# Shaping a nanobody against quinol monooxygenase YgiN

The target, YgiN from Actinomycetes: MFALVVRFNLTDDDAAARFDALVADLLPQIAAHEPGTLTYAVHTVHDAPLSRLFYESYRDRDAHAEHERQPHTAHFLQAKDALLVDARVEFLTPTGSGT

The starting nanobody: QVQLQESGGGLVQPGSSLRLSCAASGFSFRLYAMHWVRQAPGKGPEWVSSILFDGSEKNYATSVKGRFSISRDNPSKTLYLQMNSLRPEDSAVYYCARGFQFSLEFREDDFKYRGQGTQVTVSS

Residues are numbered sequentially along each chain, not by an antibody scheme. All structures and binding effects described here are computed predictions, not laboratory measurements.

The target site has two parts. Its strands offer a hydrophobic surface made of L4, V6, F8, A87, V89 and F91. Its helices carry the charged residues D62, E66, E68, R69, K80 and D81, along with A65 and L77.

In the starting nanobody, the CDR1 loop lies by target D81, L84 and V85, while CDR2 covers the strand from A87 to F91. CDR3 spans both parts, with binder F102 on the hydrophobic surface and charged side chains facing target D62 and R69. Every mutation is in the binder, and each mutant is built from and compared with the best design so far.

## 1. Q101->G

Q101 in CDR3 rests against target L77 and hydrogen-bonds to K80 and D81. Replacing it with glycine is predicted to be harmful. The mutant cannot be placed reliably on the target, so its contacts are unknown. Losing the side chain and loosening the backbone are both plausible costs.

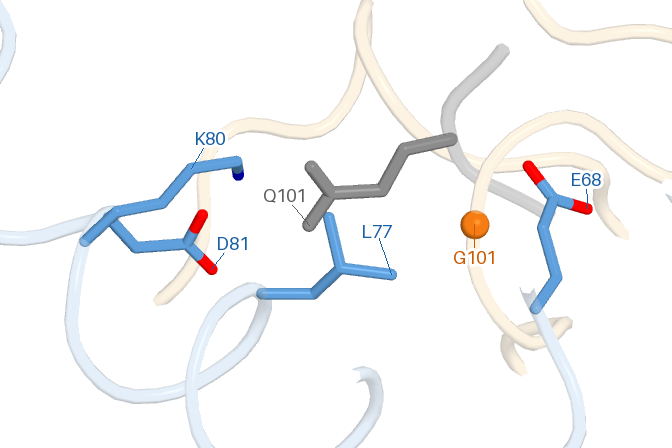
Q101->G near target L77, K80 and D81, with the old side chain in gray, the new residue in orange and target residues in blue. In every panel, a dashed line is a polar contact in that particular model; a bond that most other predictions lack is treated as absent in the text.

## 2. F102->L

The ring of F102 in CDR3 touches target V6, F8, L77, K80 and V89. The leucine mutant is a much poorer predicted binder, with no dependable position on the target. With the rest of this loop unchanged, the smaller side chain may cover the hydrophobic surface less well.

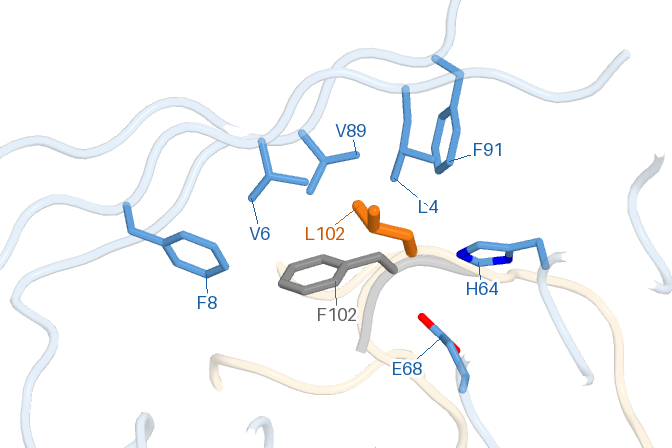
F102->L laid onto the earlier design's pose, among target L4, V6, F8 and V89.

## 3. S28->D, R30->K, D110->Y

In CDR1, S28 touches target D81, and R30 hydrogen-bonds to the backbone of target L84 and V85. D110 in CDR3 forms a salt bridge with target R69. Together the mutations are predicted to be very harmful. No trustworthy complex emerges, but placing an acid beside D81 and removing a charge partner of R69 could each contribute.

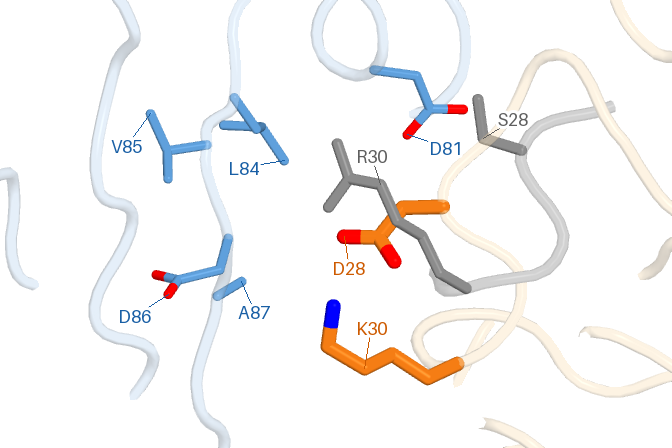
R30->K and S28->D beside target D81, L84 and V85.

## 4. E57->V, S103->R, D109->L

E57 in CDR2 lies against target F91. In CDR3, S103 grazes target H64 and E68, and D109 pairs with target R69. This mutant is a far poorer predicted binder, and its placement is uncertain. Arginine may be too long for the space beside the helix, though its effect cannot be separated from the others.

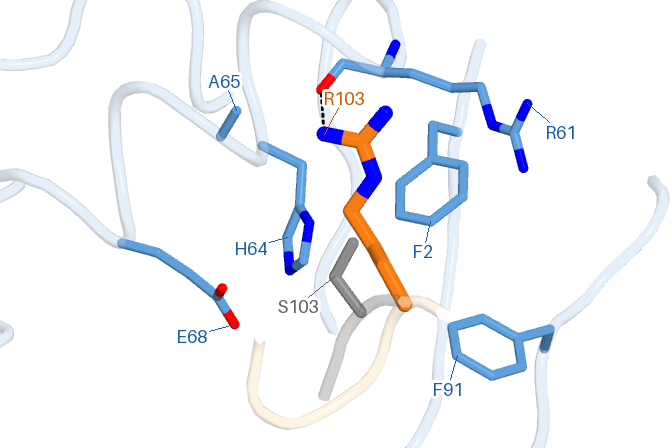
S103->R near target R61, H64, A65 and E68.

## 5. R30->Y, F100->E, D110->Q

R30 bonds to the target backbone at L84 and V85, F100 in CDR3 leans on target E68 and R69, and D110 bridges to R69. The combination is predicted to be harmful, and the new contacts are unresolved. An acid at position 100 could in principle pair with R69, but any such gain appears to be outweighed.

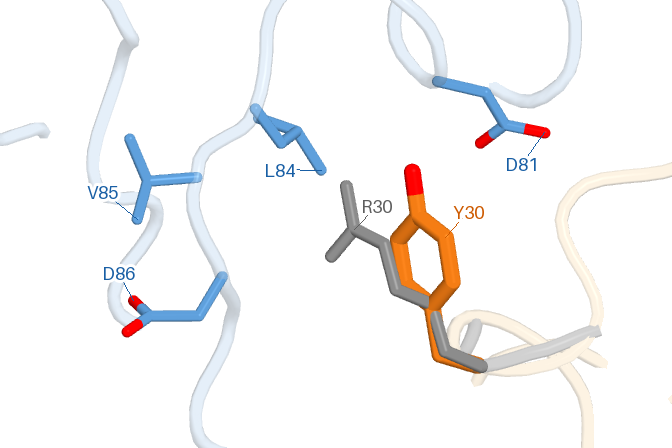
R30->Y laid onto the earlier design's pose, beside target D81, L84, V85 and D86.

## 6. L31->Y, L52->V, Q101->K

L31 in CDR1 touches target D81 and L84, L52 in CDR2 meets target F91, and Q101 bonds to target K80 and D81. A much poorer predicted binder results, without a reliable model of the complex. Lysine may be repelled by K80, and resizing both leucines may disturb the fit.

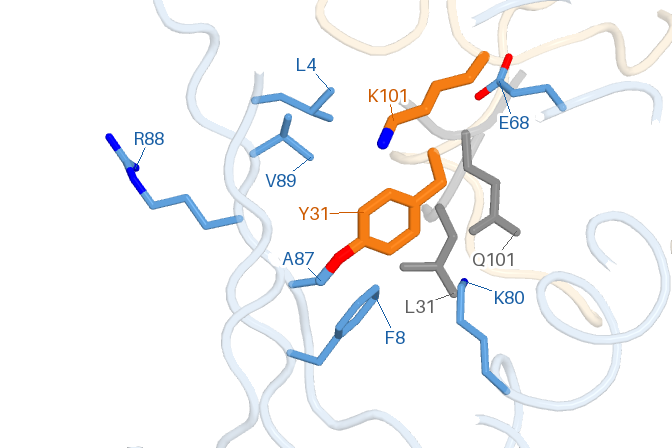
L31->Y and Q101->K with target F8, K80, A87 and V89.

## 7. S28->T, S103->T

S28 sits against target D81, and S103 brushes target H64 and E68. Each gains just a methyl group. The pair is predicted to be harmful. The mutant's position is uncertain, and the light original contacts do not explain the loss.

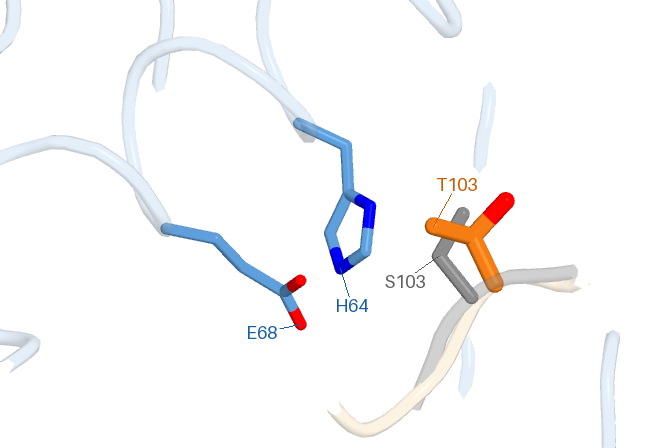
S103->T beside target H64 and E68.

## 8. L52->W, Q101->Y

L52 contacts target F91, while Q101 meets target L77, K80 and D81. Putting large aromatic residues at both positions gives a far poorer predicted binder. No clear binding arrangement is found. Crowding is possible at either position, as is the loss of glutamine's hydrogen bonds.

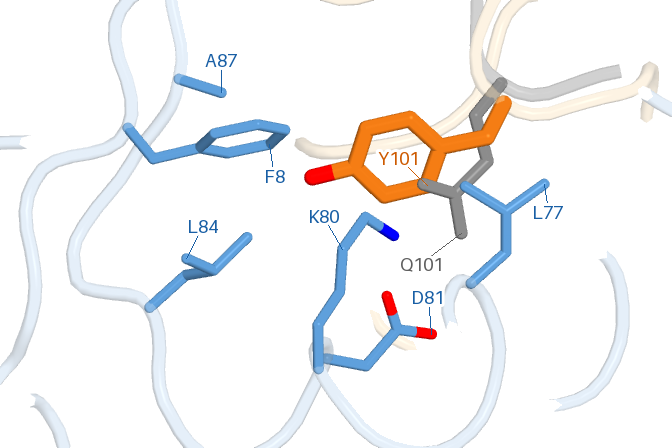
Q101->Y among target F8, L77, K80 and D81.

## 9. R30->N, F102->L

R30 reaches the backbone of target L84 and V85, and F102 covers the patch around target V6 and F8. Shortening both is predicted to be very harmful, leaving the interface undefined. F102->L already carries a large penalty alone, so this says little about asparagine at position 30.

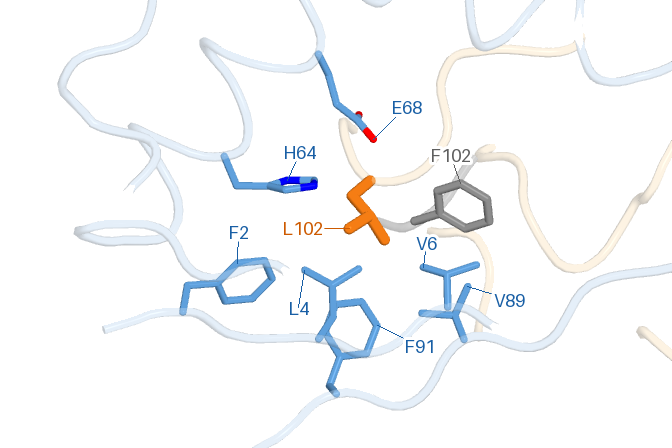
F102->L near target L4, V6, V89 and F91.

## 10. Q101->Y

Here tyrosine is the only change, replacing the glutamine that touches target L77 and bonds to K80 and D81. The mutant is a much poorer predicted binder and cannot be positioned with confidence. Thus L52->W is not needed to explain mutant 8. The ring may fit badly while binder F100 and F102 flank it.

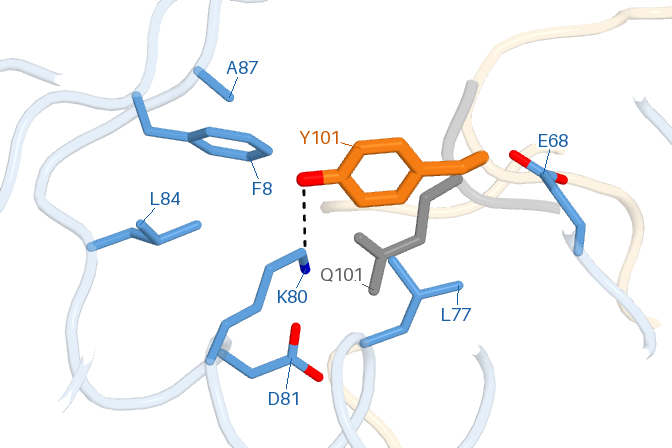
Q101->Y with target F8, E68, L77, K80 and D81.

## 11. R30->Y, F100->W, D110->I

R30 bonds to the target backbone, F100 lies on target E68 and R69, and D110 offsets the charge of R69. These mutations are predicted to be harmful. With no reliable structure, the candidates are lost polar contacts and extra bulk at position 100. As in mutant 5, no single cause is isolated.

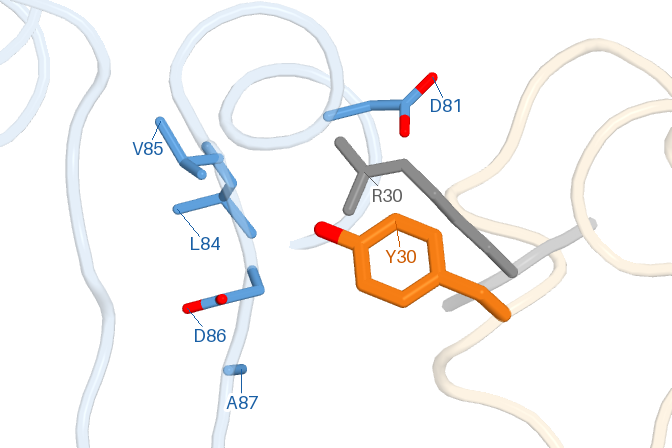
R30->Y near target D81, L84, V85 and D86.

## 12. L31->A, D109->E

L31 nestles against target D81 and L84, and D109 forms a salt bridge with target R69. Trimming the first and lengthening the second makes a far poorer predicted binder, whose contacts remain unclear. Since glutamate keeps the charge, lost leucine packing is the simpler explanation, though it is not tested alone.

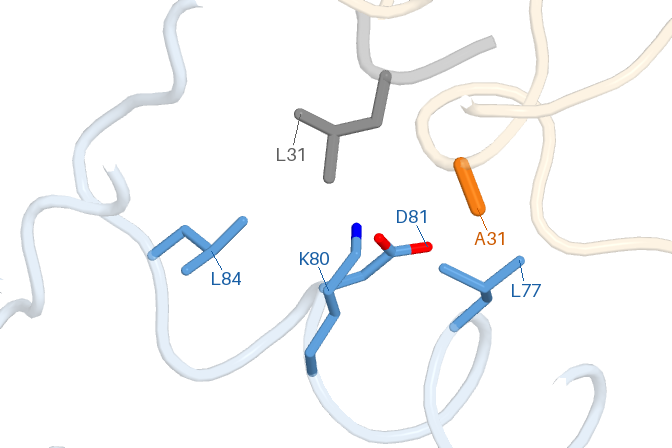
L31->A beside target L77, K80, D81 and L84.

## 13. F100->L

F100 rests on the target helix at E68 and R69. Leucine here is predicted to be helpful, and this mutant replaces the starting nanobody as the best design so far.

L100 keeps both contacts and adds target A65. The backbone of binder Q101 now hydrogen-bonds to target E68, and binder E105 touches A65 and bridges to R69. Salt bridges from binder R107 to target D62 and from binder D109 to target R69 are lost. A smaller side chain that is still hydrophobic probably lets CDR3 settle better against the helix.

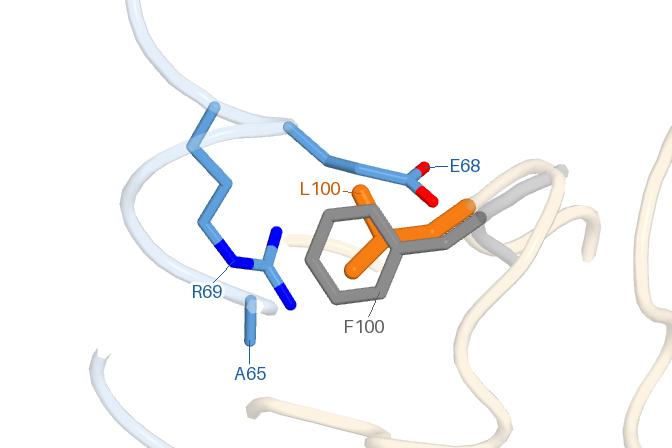
F100->L against target A65, E68 and R69.

## 14. S103->I, R107->D

In the L100 design, S103 skims target H64, A65 and E68. R107 bridges to target E66 but lies against the like-charged target R69. Changing both is predicted to be very harmful.

I103 touches target F2, H64 and A65, D107 pairs with R69 rather than E66, and CDR1 gains contacts with target D81 and A87. However, binder L52 leaves target F91, and hydrogen bonds from binder R30 to target L84 and binder Q101 to target D81 disappear. The local gains may come at the price of shifting the whole interface.

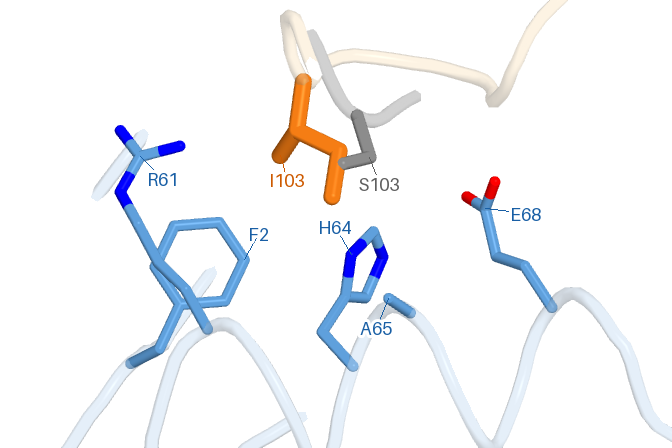
S103->I near target F2, H64, A65 and E68.

## 15. Q101->P, E108->L

Q101 touches target L77 and bonds to K80 and D81, while its backbone bonds to target E68. E108, also in CDR3, has no lasting target contact. This mutant is a much poorer predicted binder.

P101 retains only the L77 contact, and L108 makes no steady one. Binder E57 gains a salt bridge to target R61, and the binder S103 backbone bonds to E68. Proline is the likelier cause of the loss, because it has neither a backbone NH nor a polar side chain.

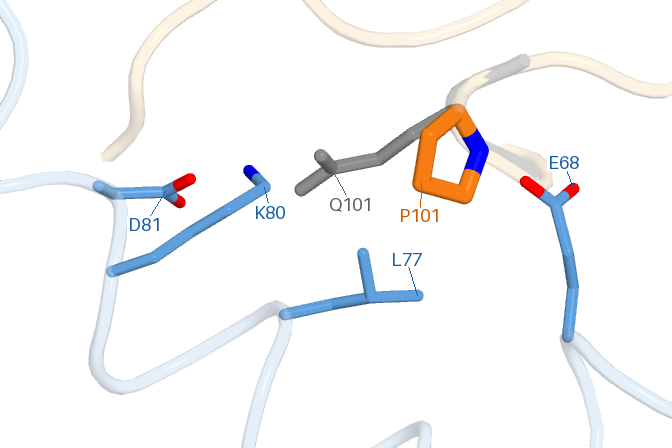
Q101->P with target E68, L77, K80 and D81.

## 16. Q101->Y, F102->L

In the L100 design, Q101 meets target L77, K80 and D81, F102 touches target V6, F8 and E68, and both backbones bond to E68. The double mutant is a better predicted binder and is carried forward.

Y101 gives up glutamine's side-chain hydrogen bonds but lies against target F8, L77 and K80, while L102 meets target L4 and V89. Both keep their backbone bonds to E68, and binder S103 joins them.

Each mutation alone is predicted to be very harmful in the starting design. Here leucine may make room for tyrosine, which takes over the F8 contact. L100 is also present now, so the reversal could reflect the pairing, the new background or both.

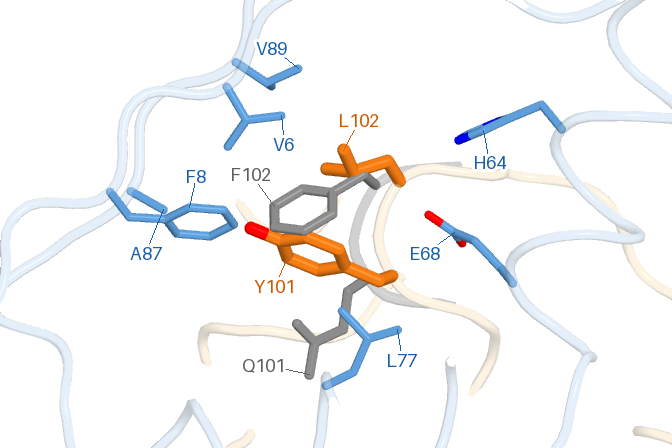
F102->L and Q101->Y among target V6, F8, E68, L77 and V89.

## 17. S28->R, R30->D, S103->T

S28 touches target D81, and R30 now only brushes target D81 and L84 to D86. S103 contacts target A65 and bonds to E68 through its backbone. The set is predicted to be very helpful, and it becomes the best design so far.

R28 hydrogen-bonds to the backbone of target D81, L84 and V85, while D30 just grazes V85. T103 keeps serine's contacts and also presses against E68. Binder Y32 gains contact with D81, and the binder E105 backbone bonds to target R69. Arginine may reach the target backbone better from position 28 than from 30, but no mutation can be credited alone.

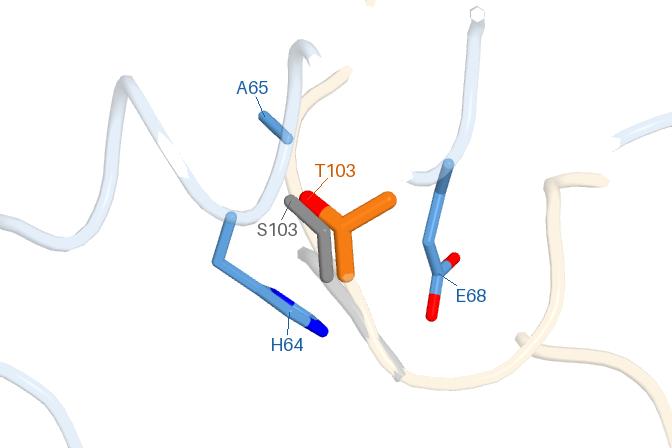
S103->T against target H64, A65 and E68.

## 18. R28->S, L100->Y, L102->F

R28 bonds to the target backbone, L100 lies on target E68 and R69, and L102 touches target L4 and V89. The result is a far poorer predicted binder, so these mutations are not kept. The complex cannot be modelled reliably. Serine lacks arginine's reach, and consecutive aromatic residues at 100 to 102 may crowd the loop, as suggested for mutant 10.

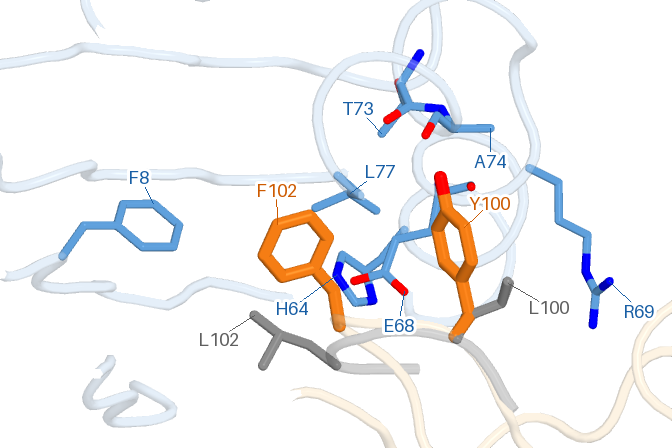
L102->F and L100->Y laid onto the earlier design's pose, near target F8, E68, R69 and L77.

## The final design and what the target favors

The best design overall is mutant 17: QVQLQESGGGLVQPGSSLRLSCAASGFRFDLYAMHWVRQAPGKGPEWVSSILFDGSEKNYATSVKGRFSISRDNPSKTLYLQMNSLRPEDSAVYYCARGLYLTLEFREDDFKYRGQGTQVTVSS

It carries S28->R, R30->D, F100->L, Q101->Y, F102->L and S103->T. It is a far better predicted binder than the start, and its interface is modelled with confidence.

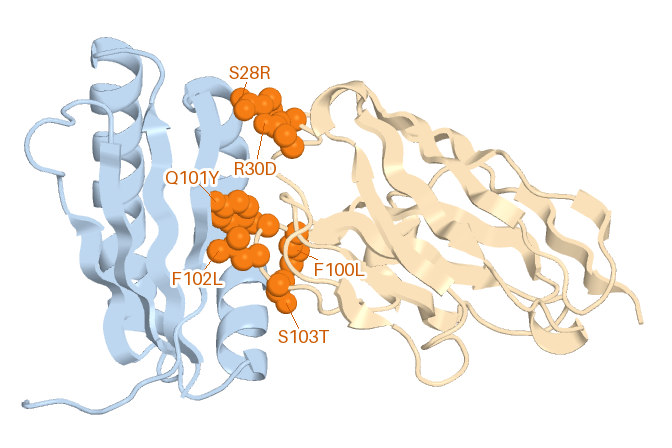
The final complex, with the target in pale blue, the binder in pale orange and side chains that differ from the start as orange spheres.

The predictions favor a CDR3 whose residues 100 to 103 fit as a unit. Leucine at 100 lies on the helix, tyrosine at 101 covers target F8 and L77, leucine at 102 meets target L4 and V89, and a small serine or threonine at 103 sits by target A65. The binder backbone from 101 to 103 then hydrogen-bonds to target E68.

Around this core, the favored design offers acidic E105 and D110 to target R69, and basic R107 to target E66. A CDR1 arginine, at position 28 in the best design, bonds to the target backbone around L84, while binder L31 and Y32 meet target D81. Hydrophobic L52 and F53 in CDR2 cover the target strand from A87 to F91.

The predictions disfavor glycine or proline at 101, aromatic residues at all of 100 to 102, and either Q101->Y or F102->L alone in the starting loop. Mutants with bulky residues at 103, or with replacements for L31, L52, R107, D109 or D110, are also poorer predicted binders, although those changes are only seen in combination. Above all, a side chain should be judged together with its neighbors, since the same mutation can fare very differently once they change.